# Mutating a minibinder against FlgC

The target is the flagellar biosynthesis protein FlgC from Alphaproteobacteria.

Target sequence: MTDVFSIALSGLGAQQKRLAGTASNIANASTAGTVPGTVTSAPTSTAGGSTASGSTVYKPLNVNLTSLASGGVRADVVADENGYSLAYDPSSPYANSEGMIAVPNVDLTTEMVNLLEIKTSYKANLAVLKTQDEMLGALLDTST

Starting binder sequence: SDEDLEELWEAIQSGDFTPATIEQLILYFIASDDEEDPEEEFEALLKELEEKLKKGELTKKEVIKRVLKFMVEEIIKR

Co-folded model of the target and the binder:
């Protein structure tokens, strides 16, 4: 009984991490930046300064699920250091000396499908917790 | 709650898609899902939006906005 409850809690925790990662990827799907390892080639930025322009491209989050021997799961959130593409835009404030910017490789279709999977898994784990709680309550009510 | 839902709706309308805003909306969407079959409607919406994104008829932000609006509408239906 306790083991099933703990497994469902670990599942909810894992889905919440997936949700946070997916939410971050969706929110930042267009957050372009300076190509990693380079700087802007000239101070052509507005008076706000080139460093204030958000020079780092958003790196999409990957969530890795690991099955535990106990039957639960662990979710690890890892940024994809190579999750961007180069685009030629020399007029951009993010452009380096070669005129290139970094654009995040967020696949919106994949992220949206992840939302559906998260919903299904989240509700399944909640149903397990609700069933366990109802069984415990029934046992307590039948006590003399 | 209605107050939280109103804040989410305003954020969607303004195009203010923070990670926290999106996460909260998805949690409400999960919690509101009943015995209805919104999964098929959601998948059909995603297919339509993917086609429009590939054709350049919509931007990524517009796609995200429509998905978030679908979630709000499903929450209200319950």
């Amino acid at each position: 009984m306790t083991d099933v409850f703990s497994i469902a809690l670990s599942g909810l925790g894992a889905q919440q991490k997936r949700l946070a990662g997916t939410a971050s990827n969706i929110a930042n799907a267009s957050t372009a930046g300076t190509v990693p390892g380079t700087v802007t080639s000239a101070p052509t930025s507005t008076a706000g300064g080139s460093t204030a322009s958000g020079s780092t491209v958003y790196k999409p989050l990957n969530v890795n699920l690991t099955s535990l021997a106990s039957g639960g799961v662990r979710a690890d959130v890892v940024a994809d250091e190579n999750g961007y593409s180069l685009a030629y835009d020399p007029s951009s404030p993010y452009a380096n000396s070669e005129g290139m910017i970094a654009v995040p490789n967020v696949d919106l279709t994949t992220e949206m499908v992840n939302l559906l999977e998260i919903k299904t898994s989240y509700k399944a784990n909640l149903a397990v917790l609700k069933t366990q709680d109802e069984m415990l309550g029934a046992l307590l009510d039948t006590s003399t | 709650s209605d107050e939280d839902l109103e804040e989410l709706w305003e954020a969607i309308q303004s195009g203010d898609f923070t990670p926290a805003t999106i996460e909260q909306l998805i949690l409400y969407f999960i919690a509101s899902d009943d015995e209805e079959d919104p999964e098929e409607e959601f998948e059909a919406l995603l297919k339509e939006l993917e086609e429009k994104l590939k054709k350049g008829e919509l931007t990524k932000k517009e796609v995200i906005k429509r998905v978030l609006k679908f979630m709000v509408e499903e929450i209200i239906k319950r």

All structures here are computed, and it is calculation rather than measurement that decides whether a mutation strengthens, weakens or maintains binding.

## Glu39His, Leu46Val and Lys60Trp

Q: In the binder's third helix, Glu39 grazes target Leu116 and Leu46 rests on target Met112. In the fourth, Lys60 lies against target Leu108. What happens with histidine, valine and tryptophan in their places?

A: Predicted binding is essentially unchanged, and the starting design remains the current lead. His39 packs on target Leu116, Val46 keeps Met112, and Trp60 spreads over Ala29, Val106 and Leu108. Binder Asp33, however, loses its salt bridge to target Lys119, so gains and losses may cancel.

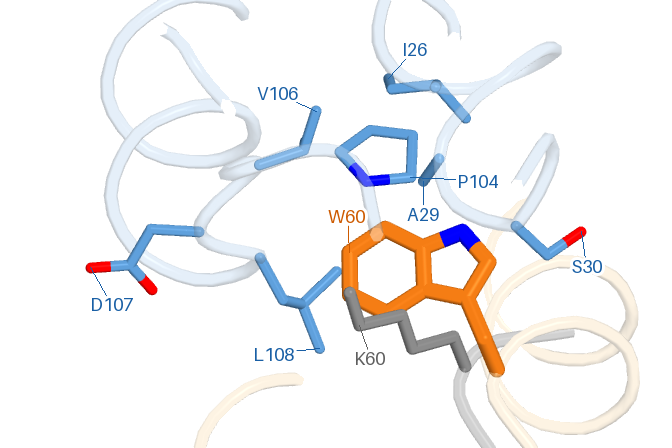
Lys60Trp near target Ala29, Val106 and Leu108, with the old side chain gray, the new one orange and target residues blue. Throughout, dashed lines are the polar contacts of just the one model drawn; the discussion ignores those that don't recur across predictions.

## Ile22Val, Ile26Met, Ser32Ile and Met71Leu

Q: In the binder's second helix, Ile22 touches target Ala23, Ile26 and Ala27, while binder Ile26 touches target Leu19 and Leu115. Binder Ser32, in a loop, has no steady partner, and Met71, in the fourth helix, brushes target Leu115. How does a candidate with four nonpolar replacements fare?

A: It is predicted to improve binding and becomes the current lead. Val22 keeps the same partners, Met26 adds target Thr22, Ala23 and Ile26, Leu71 settles on Leu115, and Ile32 skims Lys119 and Lys123. Fuller hydrophobic packing is a plausible reason, though no single mutation can take the credit.

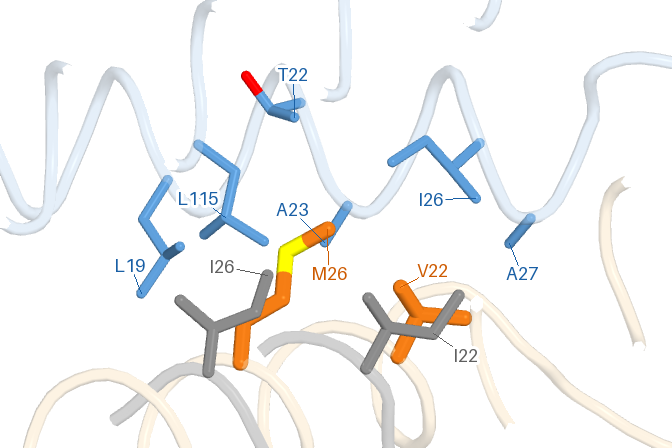
Ile26Met and Ile22Val beside target Leu19, Thr22, Ala23, Ile26, Ala27 and Leu115.

## Met26Ile, Ile32Asp, Lys60Phe and Leu71Met

Q: Binder Met26 and Leu71 both pack on target Leu115, Ile32 skims target Lys119 and Lys123, and Lys60 now touches target Ala29 and hydrogen-bonds to the Val106 backbone. What if 26 and 71 revert while 32 becomes aspartate and 60 phenylalanine?

A: The calculation strongly disfavors this candidate and finds no reliable binding arrangement. Undoing the recent packing while removing lysine's hydrogen bond may be too much at once, but the causes cannot be separated.

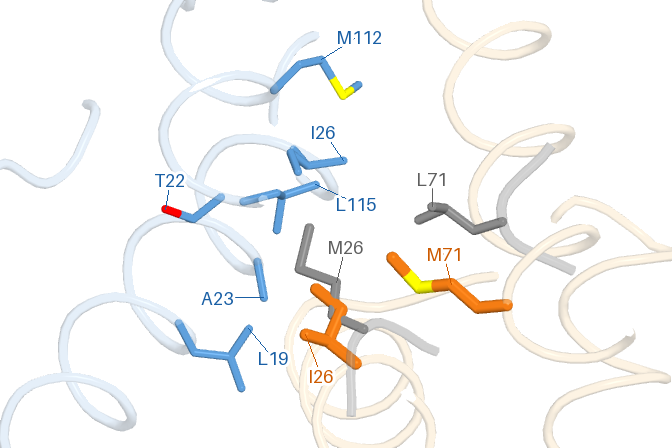
Met26Ile and Leu71Met with target Leu19, Ile26, Met112 and Leu115.

## Leu46Phe, Glu50Ala and Leu71Glu

Q: Binder Leu46 sits on target Met112, Glu50 hardly reaches target Thr109, and Leu71 covers target Leu115. What do phenylalanine, alanine and glutamate do there?

A: They are predicted to impair binding severely, leaving no trustworthy complex. Glutamate at 71 would put a charge against a nonpolar side chain, and the ring at 46 might crowd Met112. Either could be responsible.

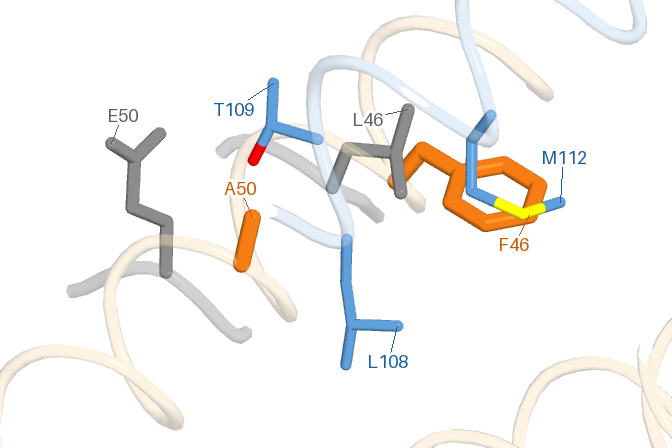
Leu46Phe and Glu50Ala, overlaid on the earlier design's pose, near target Leu108, Thr109 and Met112.

## Val22Trp, Met26Phe and Ile30Asp

Q: Along the binder's second helix, Val22 and Met26 share target Ala23 and Ile26, and Ile30 meets target Leu19, Leu115, Lys119 and Tyr122. How does the interface respond to two aromatic rings and an aspartate?

A: This combination is heavily disfavored by the calculation, which cannot place the binder with confidence. The rings may be too large for closely packed sites, and aspartate trades nonpolar contact for a charge that is costly to bury.

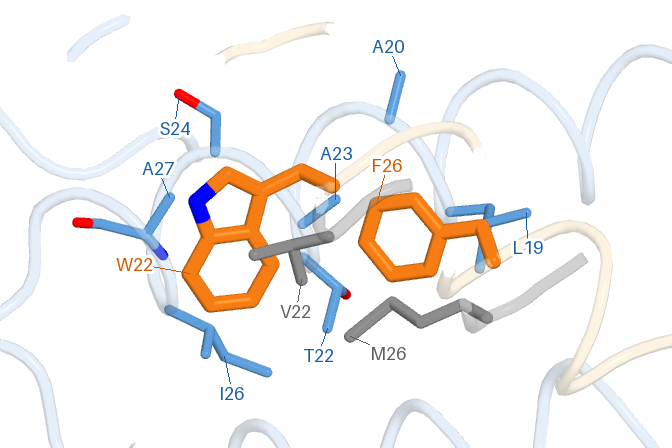
Met26Phe and Val22Trp, superimposed on the earlier design's pose, near target Leu19, Ala23, Ile26 and Ala27.

## Leu68Glu

Q: Leu68, in the binder's fourth helix, only grazes target Ile26. What does a glutamate here do?

A: On its own it is predicted to impair binding greatly, and no convincing docked structure emerges. So light a contact does not explain that. Leu68 may help hold the binder's helices together, or its surroundings may be too nonpolar for a charge.

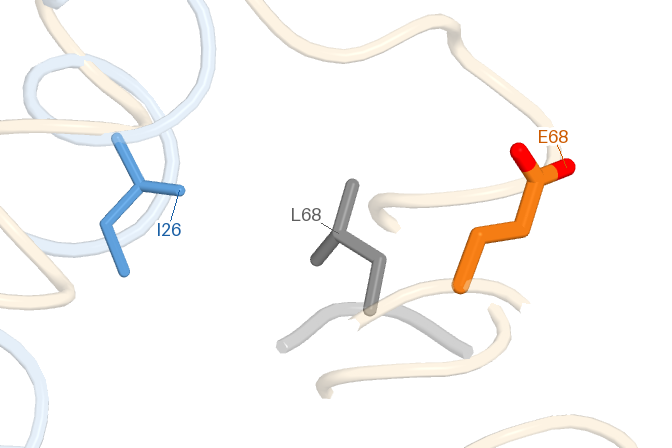
Leu68Glu, laid over the earlier design's pose, beside target Ile26.

## Glu50Asp

Q: Binder Glu50, in the third helix, is just within reach of target Thr109. What comes of shortening it by one carbon?

A: Predicted binding holds level, and the current lead stays. Asp50 hydrogen-bonds to target Thr109, while other packing contacts come and go. An exposed hydrogen bond often adds little, probably because water is an equally good partner.

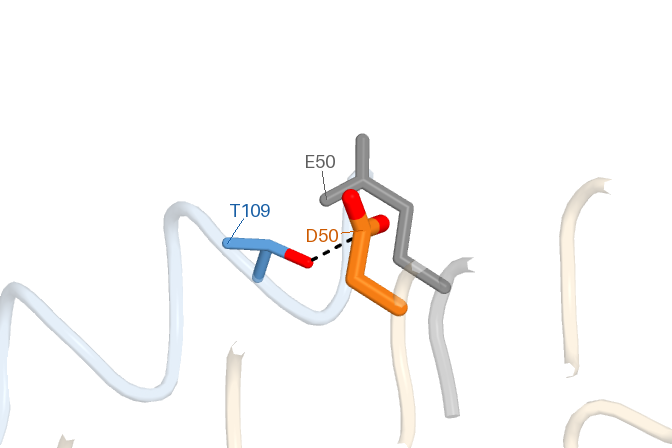
Glu50Asp next to target Thr109.

## Leu27Gln

Q: Leu27, in the binder's second helix, packs on target Leu19. What happens when a polar glutamine replaces it?

A: The mutation is favored by the calculation and is carried forward. Gln27 still lies on target Leu19 and adds a hydrogen bond to Gln16. Glutamine seems suited to this border of the hydrophobic patch, with a stem for packing and an amide for the polar neighbor.

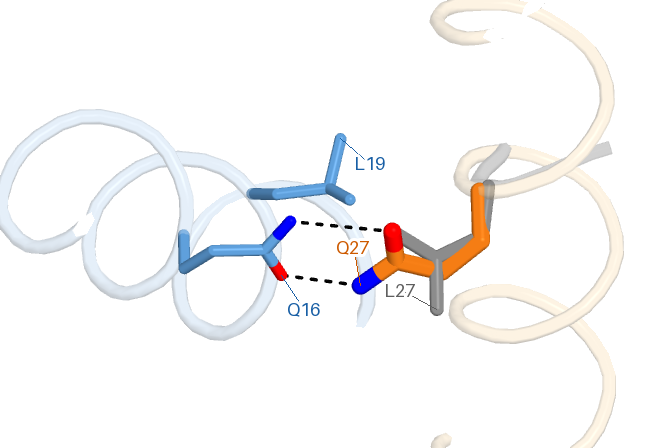
Leu27Gln with target Gln16 and Leu19.

## Pro19Gln

Q: Binder Pro19, early in the second helix, rests on target Ser24 and Ala27. How does a longer, more flexible glutamine compare?

A: It is predicted to impair binding sharply, and the complex can no longer be modelled confidently. In this version of the binder, proline's compact ring or its restraint on the backbone may be needed to seat the helix.

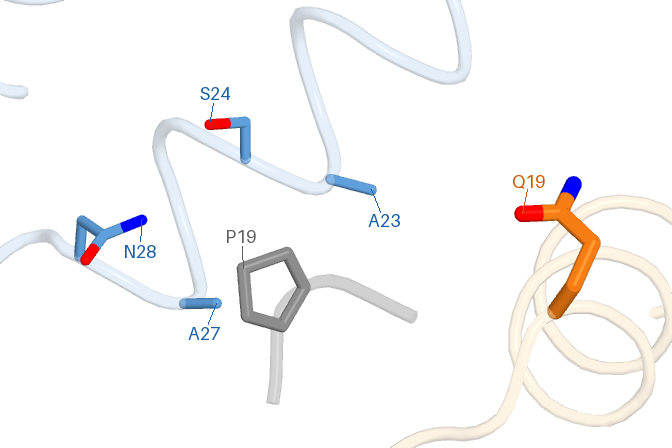
Pro19Gln, mapped onto the earlier design's pose, near target Ala23, Ser24, Ala27 and Asn28.

## Ile30Thr, Glu36Lys and Ile64Gln

Q: Binder Ile30 packs on target Leu19, Lys119 and Tyr122, and Ile64, in the fourth helix, on target Ala29 and Leu108. Binder Glu36, in a loop, has no lasting contact. What follows if both isoleucines turn polar and the loop charge flips?

A: The calculation disfavors the candidate. Thr30 keeps only target Lys119, Gln64 swaps its packing for hydrogen bonds to the backbone of target Ile26 and Ala27, and Lys36 stays clear. The new bonds apparently do not repay the lost hydrophobic contact.

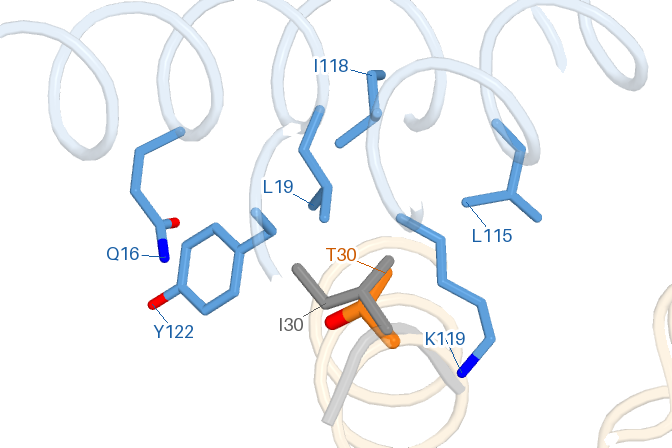
Ile30Thr among target Leu19, Leu115, Lys119 and Tyr122.

## Phe42Leu, Arg66Glu and Val72Ile

Q: Phe42, in the binder's third helix, packs on target Met112 and Leu116, whereas Arg66 and Val72, in the fourth, make no steady contact with FlgC. What is the effect of changing all three?

A: The set is predicted to improve binding, giving a new current lead. Leu42 keeps both partners, Glu66 and Ile72 remain off the interface, and binder Leu71 gains target Met112. The contacts explain little, and the benefit may lie within the binder's own fold.

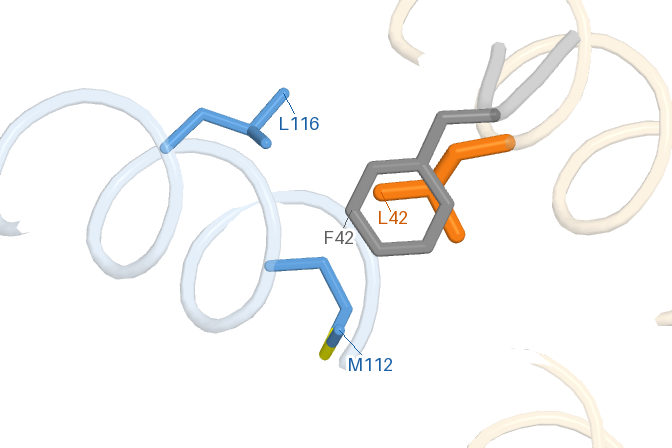
Phe42Leu against target Met112 and Leu116.

## Met26Leu and Pro38Phe

Q: Binder Met26 spans target Leu19, Thr22, Ala23, Ile26 and Leu115, while Pro38, early in the third helix, has no steady partner. How do leucine and phenylalanine fare?

A: The pair is favored by the calculation, and both mutations are kept. Leu26 retains only target Leu19, Ala23 and Leu115, and Phe38 takes over Leu116 from binder Leu42. Binder Phe29 and Ile32 gain backbone hydrogen bonds with target Lys119, and Ile32 also with Lys123. The added ring and a better seated loop may both contribute.

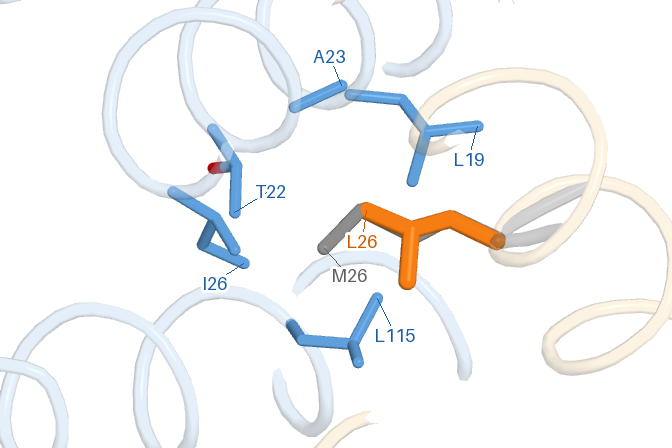
Met26Leu amid target Leu19, Thr22, Ala23, Ile26 and Leu115.

## Gln27Leu, Ile30Glu and Lys60Leu

Q: Binder Gln27 hydrogen-bonds to target Gln16, Ile30 packs on target Leu19, Lys119 and Tyr122, and Lys60 bonds to the target Val106 backbone. What if 27 and 60 become leucine and 30 glutamate?

A: A large loss of binding is predicted. Neither leucine can make its predecessor's hydrogen bond, and Leu60 merely touches target Ser30. Glu30 bonds with target Lys119 but leaves Tyr122, bringing a charge beside Leu19 and Ile118. These costs probably add up.

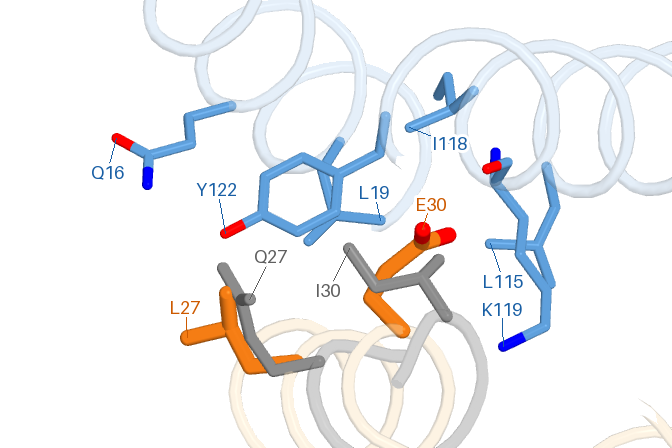
Ile30Glu and Gln27Leu with target Gln16, Leu19, Ile118, Lys119 and Tyr122.

## Pro19Ala, Leu42Tyr and Lys61Ala

Q: Binder Pro19 sits on target Ser24 and Ala27, Leu42 on target Met112, and Lys61, in the fourth helix, brushes target Ser30. What do two alanines and a tyrosine bring?

A: Together they are predicted to impair binding. Tyr42 packs on target Met112 and Leu116 and bonds to the Met112 backbone, but Ala19 scarcely reaches its partners and Ala61 has none. Binder Phe17 also loses target Ala27, so loosening at that end may outweigh what tyrosine adds.

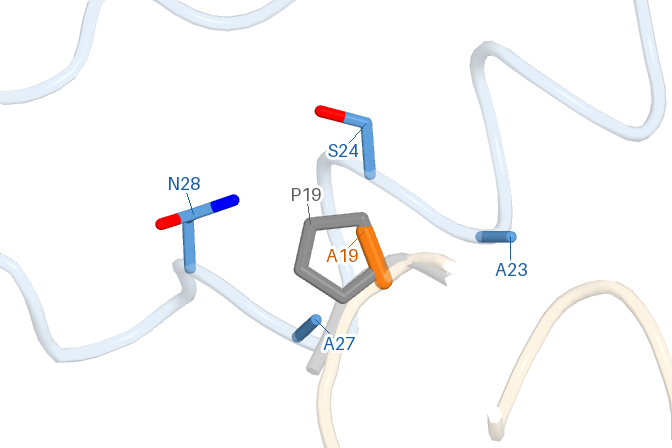
Pro19Ala facing target Ala23, Ser24, Ala27 and Asn28.

## Asp34Pro

Q: Asp34, in the loop after the binder's second helix, forms a salt bridge with target Lys119. What happens with an uncharged proline?

A: The calculation is indifferent, so the current lead keeps aspartate. Pro34 packs on target Lys119, and binder Ile30 gains a backbone hydrogen bond with that lysine. The salt bridge appears replaceable.

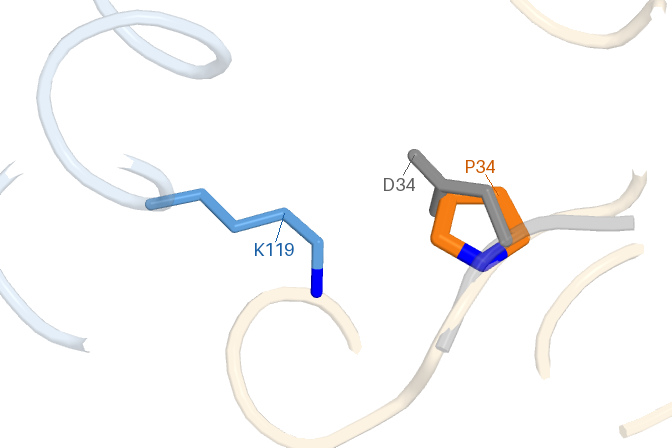
Asp34Pro beside target Lys119.

## Trp9Arg and Pro19Gln

Q: Trp9, in the binder's first helix, has no steady target contact, and Pro19 still rests on target Ser24 and Ala27. What does glutamine at 19 do now, alongside arginine at 9?

A: Predicted binding stays about the same, and neither mutation is adopted. Gln19 keeps only target Ser24, and Arg9 stays away from FlgC. Since Pro19Gln alone was strongly disfavored earlier, its cost seems to depend on context. The mutations accepted since then, or Arg9, may compensate.

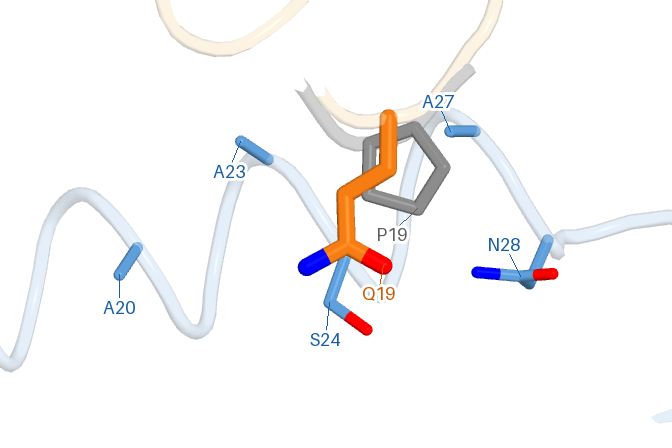
Pro19Gln near target Ala20, Ala23, Ser24, Ala27 and Asn28.

## The resulting design

The best design overall carries Ile22Val, Ile26Leu, Leu27Gln, Ser32Ile, Pro38Phe, Phe42Leu, Arg66Glu, Met71Leu and Val72Ile. It is predicted to bind far better than the start, with a confidently modelled interface.

Final binder sequence: SDEDLEELWEAIQSGDFTPATVEQLLQYFIAIDDEEDFEEELEALLKELEEKLKKGELTKKEVIKEVLKFLIEEIIKR

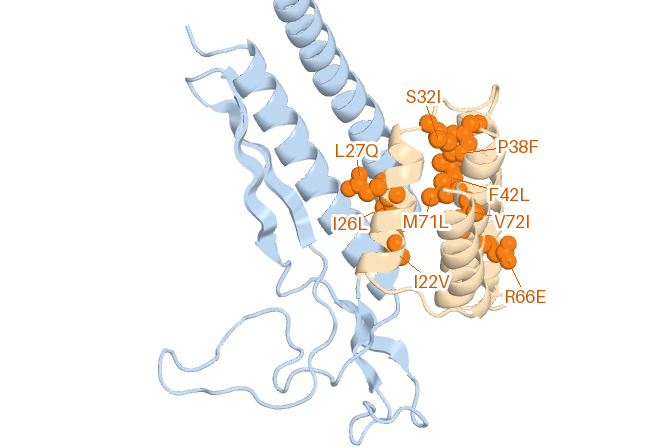
The whole final complex, with the target pale blue, the binder pale orange and side chains that differ from the start as orange spheres.

## What FlgC wants from a binder

The predictions favor nonpolar cover for two helical stretches of FlgC. Binder positions 22, 26 and 30 suit moderate aliphatic side chains against target Leu19, Ala23, Ile26, Ala27, Leu115 and Tyr122. Binder Phe29 and Phe38 cover target Leu116, Leu42, Leu46 and Val67 cover Met112, and Ile64 covers Leu108. Proline is the safest choice at binder position 19, though not always essential.

Polar groups are favored at the margins: binder Gln27 toward target Gln16, Lys60 toward the Val106 backbone, and the loop from 32 to 34 toward Lys119 and Lys123. Of these, only Gln27 shows a predicted gain in isolation, and positions 34 and 60 allow some substitution.

The calculations argue most directly against glutamate at binder position 68. From combined mutations, they also caution against polar residues at 30 and 64, a charge at 71, and bulky rings at 22, 26 and 46.